The binder covers a stretch of helices and neighboring loops on an SDR family oxidoreductase from Enterobacterales. This surface is rich in phenylalanine and leucine, with polar and charged side chains scattered among them.

Target sequence: MYEISQQRGRRVIITGANSGTGKEAAKRLAAAGADIIMAVRNEAKGEEACREICQAVSGASLDVRIVDLSSLESVRMFSHQLLREGRPVDLLVNNAGIMAPPRRELTADGFELQFATNFLGHFALTNLLLPLLLEAKNPRVTTMTSSAAMMGNIRFDDLHCERSYKPIAAYAQSKLACLLFANQLGHIAKTRHWPLLSTSAHPGHTRTNLQTSGPNLGTASTRKN

The starting design is a minibinder of 89 residues: DDDDDDDDDEVEKFMAYMKFLFISLLLPDNNEVMEKYKEKFKSAKPSEARDVFKEFLKDPDFKELVKKNSDIEDLIKKHIEYIEELISN

A model of the two together, with the target as the first chain:
Amino acid sequence: MYEISQQRGRRVIITGANSGTGKEAAKRLAAAGADIIMAVRNEAKGEEACREICQAVSGASLDVRIVDLSSLESVRMFSHQLLREGRPVDLLVNNAGIMAPPRRELTADGFELQFATNFLGHFALTNLLLPLLLEAKNPRVTTMTSSAAMMGNIRFDDLHCERSYKPIAAYAQSKLACLLFANQLGHIAKTRHWPLLSTSAHPGHTRTNLQTSGPNLGTASTRKN
Amino acid sequence: DDDDDDDDDEVEKFMAYMKFLFISLLLPDNNEVMEKYKEKFKSAKPSEARDVFKEFLKDPDFKELVKKNSDIEDLIKKHIEYIEELISN
């Protein structure tokens, strides 16, 4: 039996909590007694995942809320609701992502889809929620990256791939941006003596339930047709 | 070895541009001053990005835009303070 009291009273937000690594994280943290916001784009998929976790975990505290990370207005609205509620956020898991759609797509905000969804949405979310994170006792932000980030470049002259779109390169750029953000947030927290811990994680080829096969996920999403 | 300067310039450009984009999130849609600086960042060399961001924060049109959005003015000013401290060190 896990020690449920270690997570009791903690508020956790997980993006992409309806499937994969995000759903497993929500399940484990709910089993430990945390109050989980499952931040998902599709309400029906979020509610289904919520029901499955509740069947497996007695007394789970889950709240499905809608956020579209590709829409900065959606991120603002989601964040504004939480700021008005005023409850500290103990853990933010920046997990949602997409991999390598075969065609270049732009969001309503004019940003390339992978950059917007994987990075800008999480960047905006984290910064907007910073007041609530800094009010928690031991706050943490964990940002999912990828080993692909090591091969990425930030293309400032064509950040949104207007001249050239290569699906894996755009993915790698978005994940490099996530890594740089996580590192810089951690640096800020140290120099300002914030209690905030900023970490990054990526799916590995090895073991744990929080790891996924990142290449397989990207391959599956790009080969559906 | 002091070859870290090139890496620091790229990180500074990335952070300066991201701070600019974050501020644009706090403000109403479609304004001329934000589009002006979006283009300036796009063309800036990594070594110039810090100066472009400092120029942006001092721009009278930007300052007027912040004042017009009094509901969130204090939030904007707090985030600008964090950003300026990062740039100065």
């Amino acid at each position: 039996m896990y020690e449920i009291s270690q997570q009791r009273g903690r508020r956790v937000i997980i993006t992409g909590a309806n499937s994969g690594t995000g759903k497993e994280a929500a399940k484990r943290l709910a089993a430990a007694g945390a109050d989980i916001i499952m931040a998902v784009r599709n309400e029906a998929k979020g509610e289904e995942a919520c029901r499955e976790i509740c069947q497996a975990v007695s007394g789970a505290s889950l709240d499905v809320r809608i956020v579209d990370l590709s829409s900065l207005e959606s991120v603002r609205m989601f964040s504004h609701q939480l700021l008005r509620e005023g409850r500290p956020v103990d853990l933010l898991v920046n997990n949602a992502g997409i991999m390598a759609p075969p065609r270049r797509e732009l969001t309503a905000d004019g940003f390339e889809l992978q950059f917007a969804t994987n990075f800008l949405g999480h960047f905006a979310l984290t910064n907007l929620l910073l007041p609530l994170l800094l009010e928690a006792k031991n706050p943490r932000v964990t940002t999912m990256t990828s080993s692909a980030a090591m091969m990425g470049n930030i293309r400032f002259d064509d950040l949104h791939c207007e001249r050239s779109y290569k699906p894996i390169a755009a993915y790698a750029q978005s994940k490099l941006a996530c890594l740089l953000f996580a590192n810089q947030l951690g640096h800020i927290a140290k120099t300002r003596h914030w209690p905030l811990l900023s970490t990054s994680a990526h799916p590995g080829h090895t073991r744990t339930n929080l790891q996924t096969s990142g290449p397989n996920l990207g391959t599956a999403s790009t080969r559906k047709n | 070895d002091d070859d870290d300067d090139d890496d620091d310039d790229e990180v500074e450009k990335f952070m300066a541009y991201m701070k600019f984009l974050f501020i644009s999130l706090l403000l109403p849609d479609n304004n001329e001053v934000m589009e002006k600086y979006k283009e300036k960042f796009k063309s800036a060399k990594p070594s110039e990005a810090r100066d472009v961001f400092k120029e942006f924060l001092k721009d009278p049109d930007f300052k007027e835009l912040v004042k017009k959005n009094s509901d969130i003015e204090d939030l904007i000013k707090k985030h600008i303070e964090y950003i300026e401290e990062l740039i100065s060190n």

All structures and binding effects described here come from calculation rather than experiment. The starting design cannot be placed reliably on the target. Each mutant is made from, and compared with, the working design, meaning the best one up to that point.

## Mutant 1: K19Y

The K19Y substitution, in the binder's first helix, brings a large predicted gain. The binder now takes up a well-defined position, with Tyr19 resting against the target's Phe123 and Ile188. An aromatic ring probably suits these nonpolar neighbors better than a flexible, charged lysine. This mutant becomes the working design.

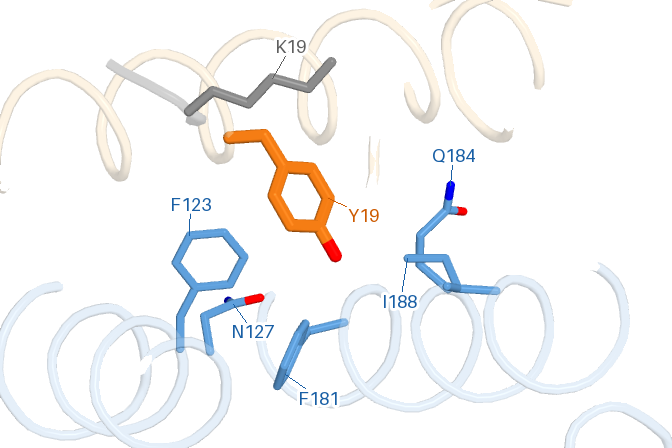
K19Y with target Phe123, Gln184 and Ile188, showing the old side chain in gray, the new one in orange and target residues in blue. Dashes in these pictures mark polar contacts in a single prediction; a bond that most other predictions lack is treated as absent in the text.

## Mutant 2: D2E and D7N

Together, D2E and D7N are predicted to be neutral. Binder position 2, in a loop, makes no lasting contact as either aspartate or glutamate. In helix 1, Asp7 only grazes the target's Arg223, and Asn7 loses that touch, apparently at little cost. Neither substitution is kept.

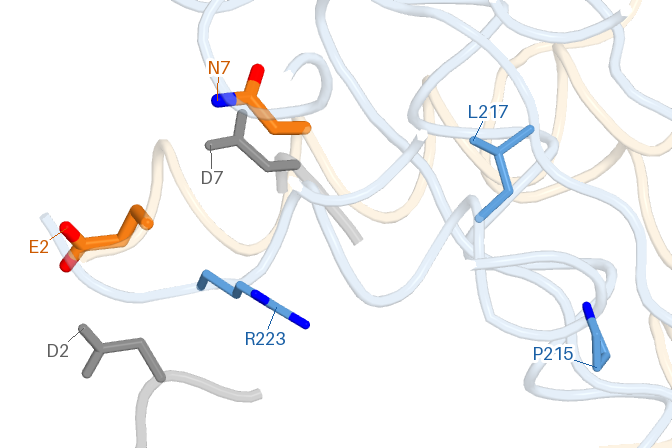
D2E and D7N, shown with target Pro215, Leu217 and Arg223.

## Mutant 3: F14Y

The calculation strongly disfavors F14Y. From helix 1, the binder's Phe14 nestles among target Phe115, Phe119, Ile154, Phe156, Ala177 and Leu180, whereas the tyrosine mutant has no reliable placement. Tyrosine adds only a hydroxyl, but that group needs room and a hydrogen-bond partner, and this hydrophobic pocket may offer neither. Phe14 stays.

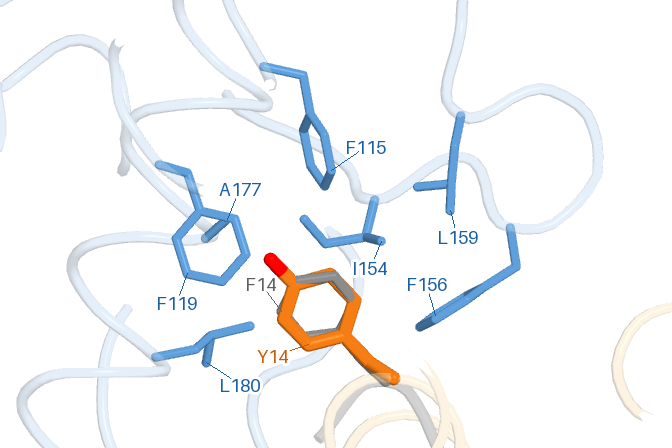
F14Y among target Phe115, Phe119, Ile154, Phe156 and Leu180.

## Mutant 4: M15F

M15F, one step along helix 1, is predicted to be advantageous. Met15 lies against target Phe181 and Gln184, and Phe15 keeps those partners while also reaching Phe123 and Leu180. The broad, rigid ring seems to cover this patch more fully. Elsewhere, binder Leu25 gains contact with target Arg76 and binder His79 with target Pro131, while binder Val11 loses target Leu180. M15F is carried forward.

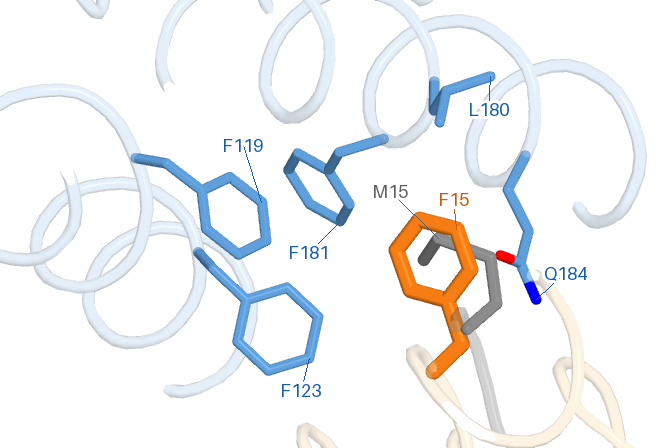
M15F beside target Phe123, Leu180, Phe181 and Gln184.

## Mutant 5: F15N and F22H

Combining F15N with F22H produces a large predicted loss. In the working design, Phe15 covers the patch just described, and Phe22, also in helix 1, sits against target Ala124, Asn127 and Leu128. With both made polar, the binder no longer settles convincingly on the target. Lost hydrophobic packing is the likely cause, although the blame cannot be divided between the substitutions. Both are discarded.

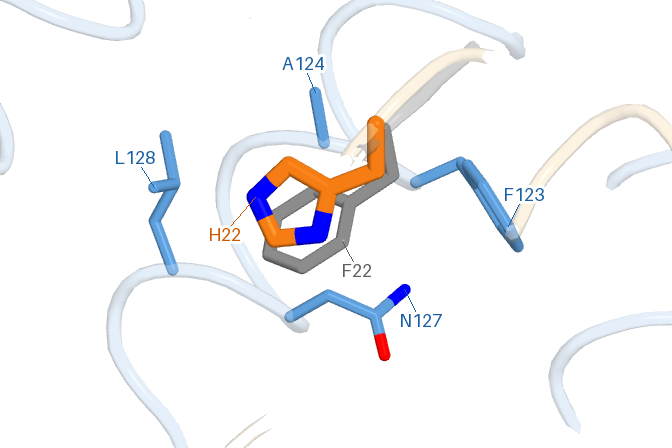
F22H, with the mutant overlaid on the earlier design's pose, near target Phe123, Ala124, Asn127 and Leu128.

## Mutant 6: V11L

V11L is predicted to be tolerated, with no clear benefit. Val11 in helix 1 brushes target Phe156, and the longer leucine makes only glancing contact with Phe156 and Leu180. Binder Leu75 picks up target Pro131 as binder Phe14 loses target Ala177. Position 11 appears too peripheral for an extra carbon to matter, and valine remains.

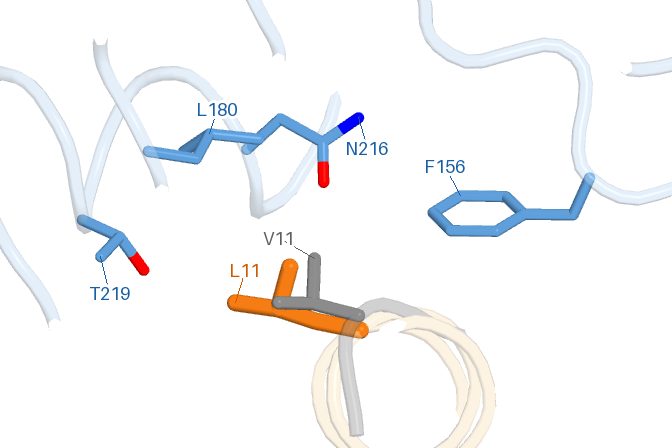
V11L with target Phe156, Leu180, Asn216 and Thr219.

## Mutant 7: I72F

The loop substitution I72F is favored by the calculation. The binder's Ile72 has no consistent partner on the target, but Phe72 reaches the target's Arg76 and His80. Both have flat groups against which an aromatic ring can lie, which may explain why a nonpolar residue suits this polar spot. Binder Leu75 also gains contact with target Pro131. I72F joins the working design.

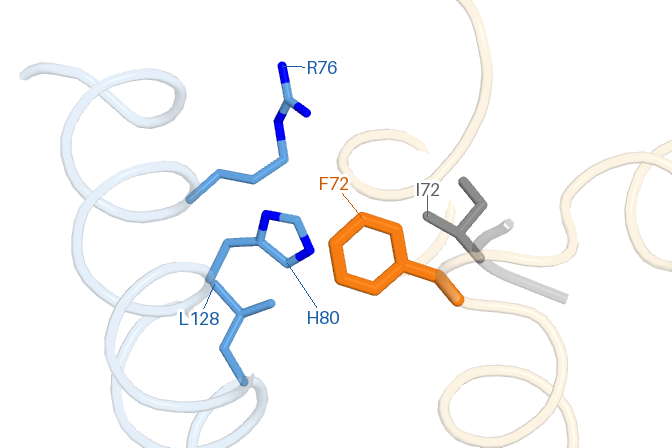
I72F alongside target Arg76, His80 and Leu128.

## Mutant 8: M18W

M18W is predicted to be deleterious. Met18, in helix 1, fits against target Phe115, Phe119 and Phe123. Tryptophan retains these and adds target Phe111, Leu120 and Leu159, while binder Lys13 loses target Phe156. A wider reach therefore need not mean a better fit: the rigid indole may crowd a space to which methionine can adapt. Met18 is retained.

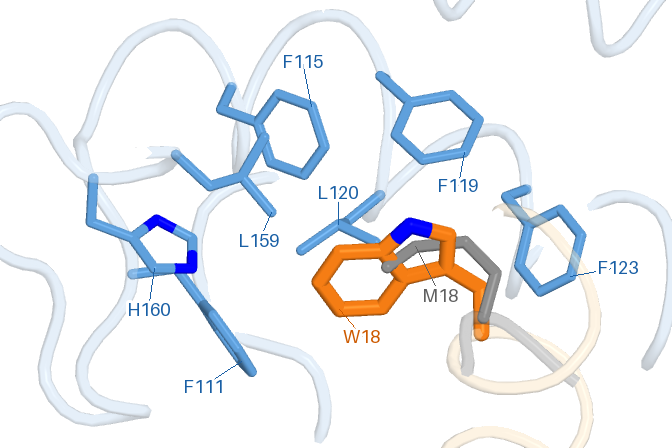
M18W amid target Phe111, Phe115, Phe119, Leu120, Phe123 and Leu159.

## Mutant 9: L21K

A predicted loss follows from L21K. This helix 1 position contacts the target's loop residue Phe111 as either leucine or lysine, so the contacts alone do not explain the result. Possibly the branched leucine matches the ring better, or lysine's charge is costly to shield from water. The working design keeps Leu21.

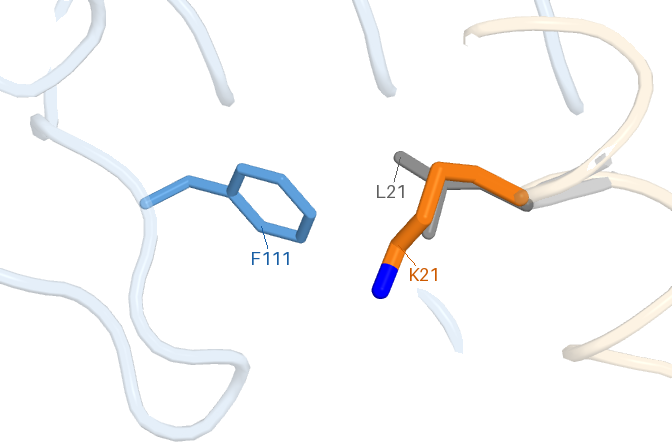
L21K next to target Phe111.

## Mutant 10: Y82A

Y82A, in the binder's helix 5, is predicted to be damaging. Tyr82 leans on target Leu130, Arg192 and Trp194, whereas alanine only skims Ile188, Arg192 and Trp194. Binder Glu10, Phe14 and Lys78 gain contacts, but binder Lys13 loses target Phe156 and binder Phe72 loses target His80. A methyl group is probably too small to fill the space the ring occupied, and Tyr82 stays.

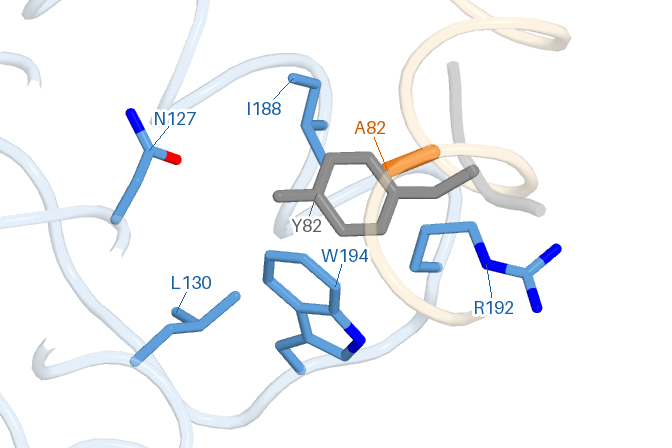
Y82A with target Leu130, Ile188, Arg192 and Trp194.

## Mutant 11: E10L and L25S

The helix 1 pair E10L and L25S leaves predicted binding essentially unchanged. Glu10 has no stable contact in the working design, and Leu10 lightly touches target Phe156. Binder Leu25 lies against target Leu72 and Arg76; serine keeps the Leu72 contact and forms a backbone hydrogen bond with Arg76. Binder Phe22 and Leu26 gain target Phe123 and Arg76, respectively, so gains and losses may cancel. Neither substitution is adopted.

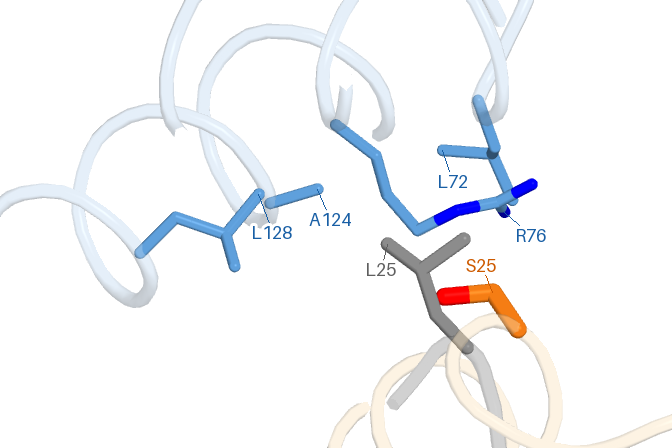
L25S near target Leu72, Arg76, Ala124 and Leu128.

## Mutant 12: K13V and L86I

K13V and L86I together are predicted to be beneficial. In helix 1, Val13 contacts target Phe156 as lysine did, but without the charge. In helix 5, Ile86 keeps leucine's contact with target Ile188 and adds Gln184. Binder Glu10 and Pro46 now also meet target Phe156, and binder Leu21 reaches target Leu120. The interface may be seated more snugly, though neither substitution can be credited alone. Both are carried forward.

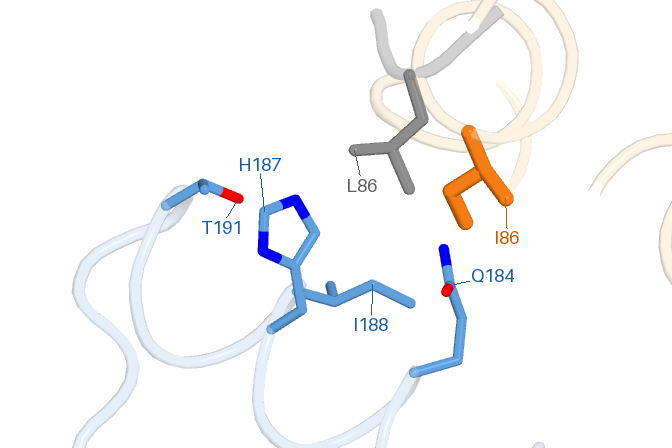
L86I beside target Gln184, His187, Ile188 and Thr191.

## Mutant 13: F22S

F22S is predicted to be severely damaging. The binder's Phe22 covers target Ala124, Asn127 and Leu128, but serine makes only faint contact with Phe123 and Asn127, and the binder shifts. Its Val11, Phe14 and Leu26 find new partners, while its Val13, Leu21 and Leu25 lose target Phe156, Leu120 and Arg76, respectively. This suggests that the ring helps hold helix 1 in place. The substitution is rejected.

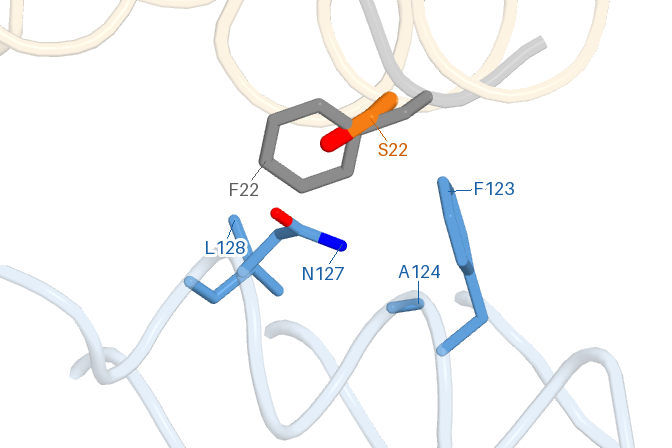
F22S with target Phe123, Ala124, Asn127 and Leu128.

## Mutant 14: H79Q

With H79Q, the predicted loss is large. His79, in helix 5, hydrogen-bonds to target Asn127 and rests against both Asn127 and Leu130. Glutamine can also form hydrogen bonds, yet here it hardly reaches Asn127. The binder moves, its Val13 and Pro46 leaving target Phe156 and its Leu21 leaving target Leu120. Histidine probably supplies a packing surface and a well-aimed polar group in one ring, and it is retained.

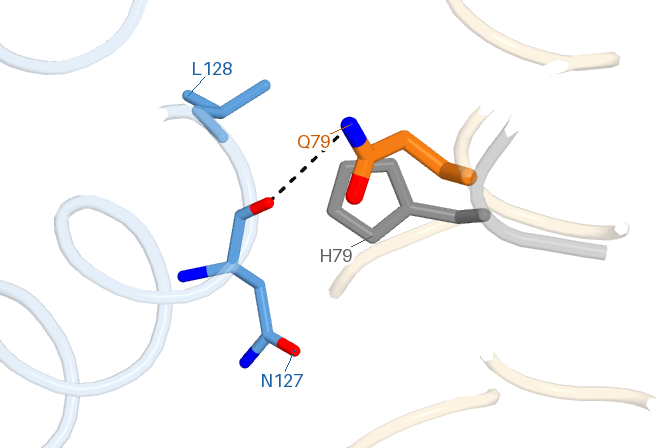
H79Q, with the old binder overlaid on the new pose, near target Asn127 and Leu128.

## Mutant 15: F22L

F22L is disfavored by the calculation, though less sharply than F22S. Leu22 keeps target Ala124 and Asn127 but trades Leu128 for Phe123. Binder Phe14, Phe15 and Leu26 gain contacts, while the target's Phe156, Ala177 and Leu120 lose binder Val13, Phe14 and Leu21, respectively. Leucine appears to restore some of the nonpolar bulk that serine lacks without matching the ring's shape. Phe22 remains.

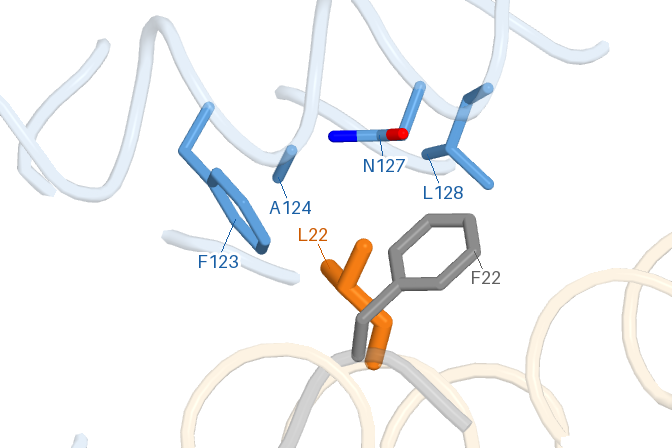
F22L against target Phe123, Ala124, Asn127 and Leu128.

## Mutant 16: P46Q

P46Q, in helix 3, is predicted to be neutral. Proline and glutamine both contact target Phe156, which suggests that this contact does not depend on proline's particular shape. The working design is unchanged.

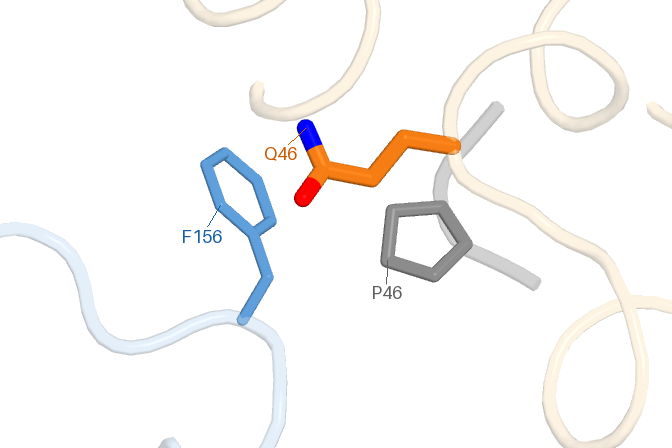
P46Q next to target Phe156.

## Mutant 17: M18A and L75V

The combination of M18A and L75V is predicted to be strongly deleterious. Ala18 still meets target Phe119 and Phe123 but loses Phe115. In helix 5, Leu75 lies on target Leu128 and Pro131, whereas the shorter valine makes no persistent contact. Binder Tyr17 gains target Leu159 and a hydrogen bond to His160, and binder Phe22 gains target Phe123, without making up the difference. Shortening both side chains probably leaves gaps, though their separate costs are unknown. Neither substitution is kept.

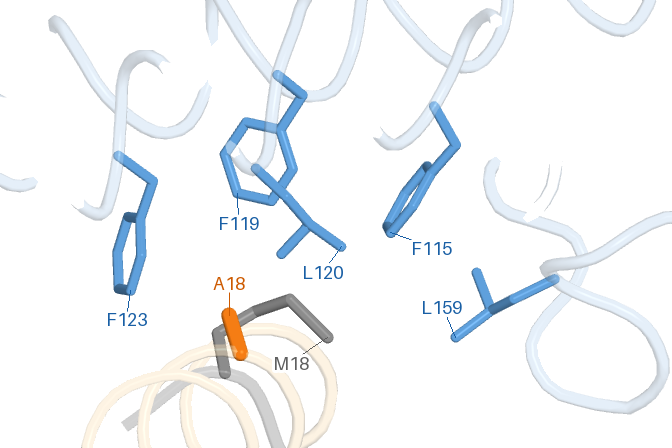
M18A among target Phe115, Phe119, Leu120, Phe123 and Leu159.

## The final design

The best design overall is mutant 12, which carries K13V, M15F, K19Y, I72F and L86I. It shows a large predicted gain over the start, and its interface is modelled with confidence.

Final sequence: DDDDDDDDDEVEVFFAYMYFLFISLLLPDNNEVMEKYKEKFKSAKPSEARDVFKEFLKDPDFKELVKKNSDFEDLIKKHIEYIEEIISN

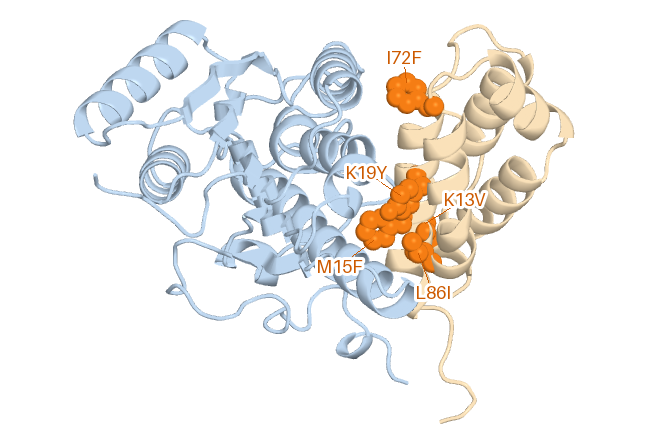
The whole final complex, with the target in pale blue, the binder in pale orange and side chains that differ from the start as orange spheres.

## What this target wants

The predictions favor a hydrophobic, largely aromatic face on binder helix 1. Phe14 occupies the pocket around target Phe115, Phe119 and Phe156, while binder Phe15 and Tyr19 meet target Phe123, and binder Phe22 covers target Ala124, Asn127 and Leu128. Between these rings, flexible methionine is preferred at position 18 and leucine at 21.

Helix 5 and the nearby loop extend the interface. Here the calculation favors Phe72 against target His80, His79 hydrogen-bonded to target Asn127, and Tyr82 against target Arg192 and Trp194. Binder Leu75, Val13 and Ile86 are supported only by paired substitutions. Binder Glu10 and Glu81 form modelled salt bridges with target Arg223 and Arg192, respectively, but no mutant isolates their value. Binder positions 2, 7, 10, 11, 25 and 46 tolerate the changes tried.

The predictions argue against adding a hydroxyl at binder position 14, tryptophan's bulk at 18 or lysine's charge at 21, and against giving up the rings at 22, 79 and 82. They favor side chains that match the shape and polarity of each patch over those that simply touch more of the target.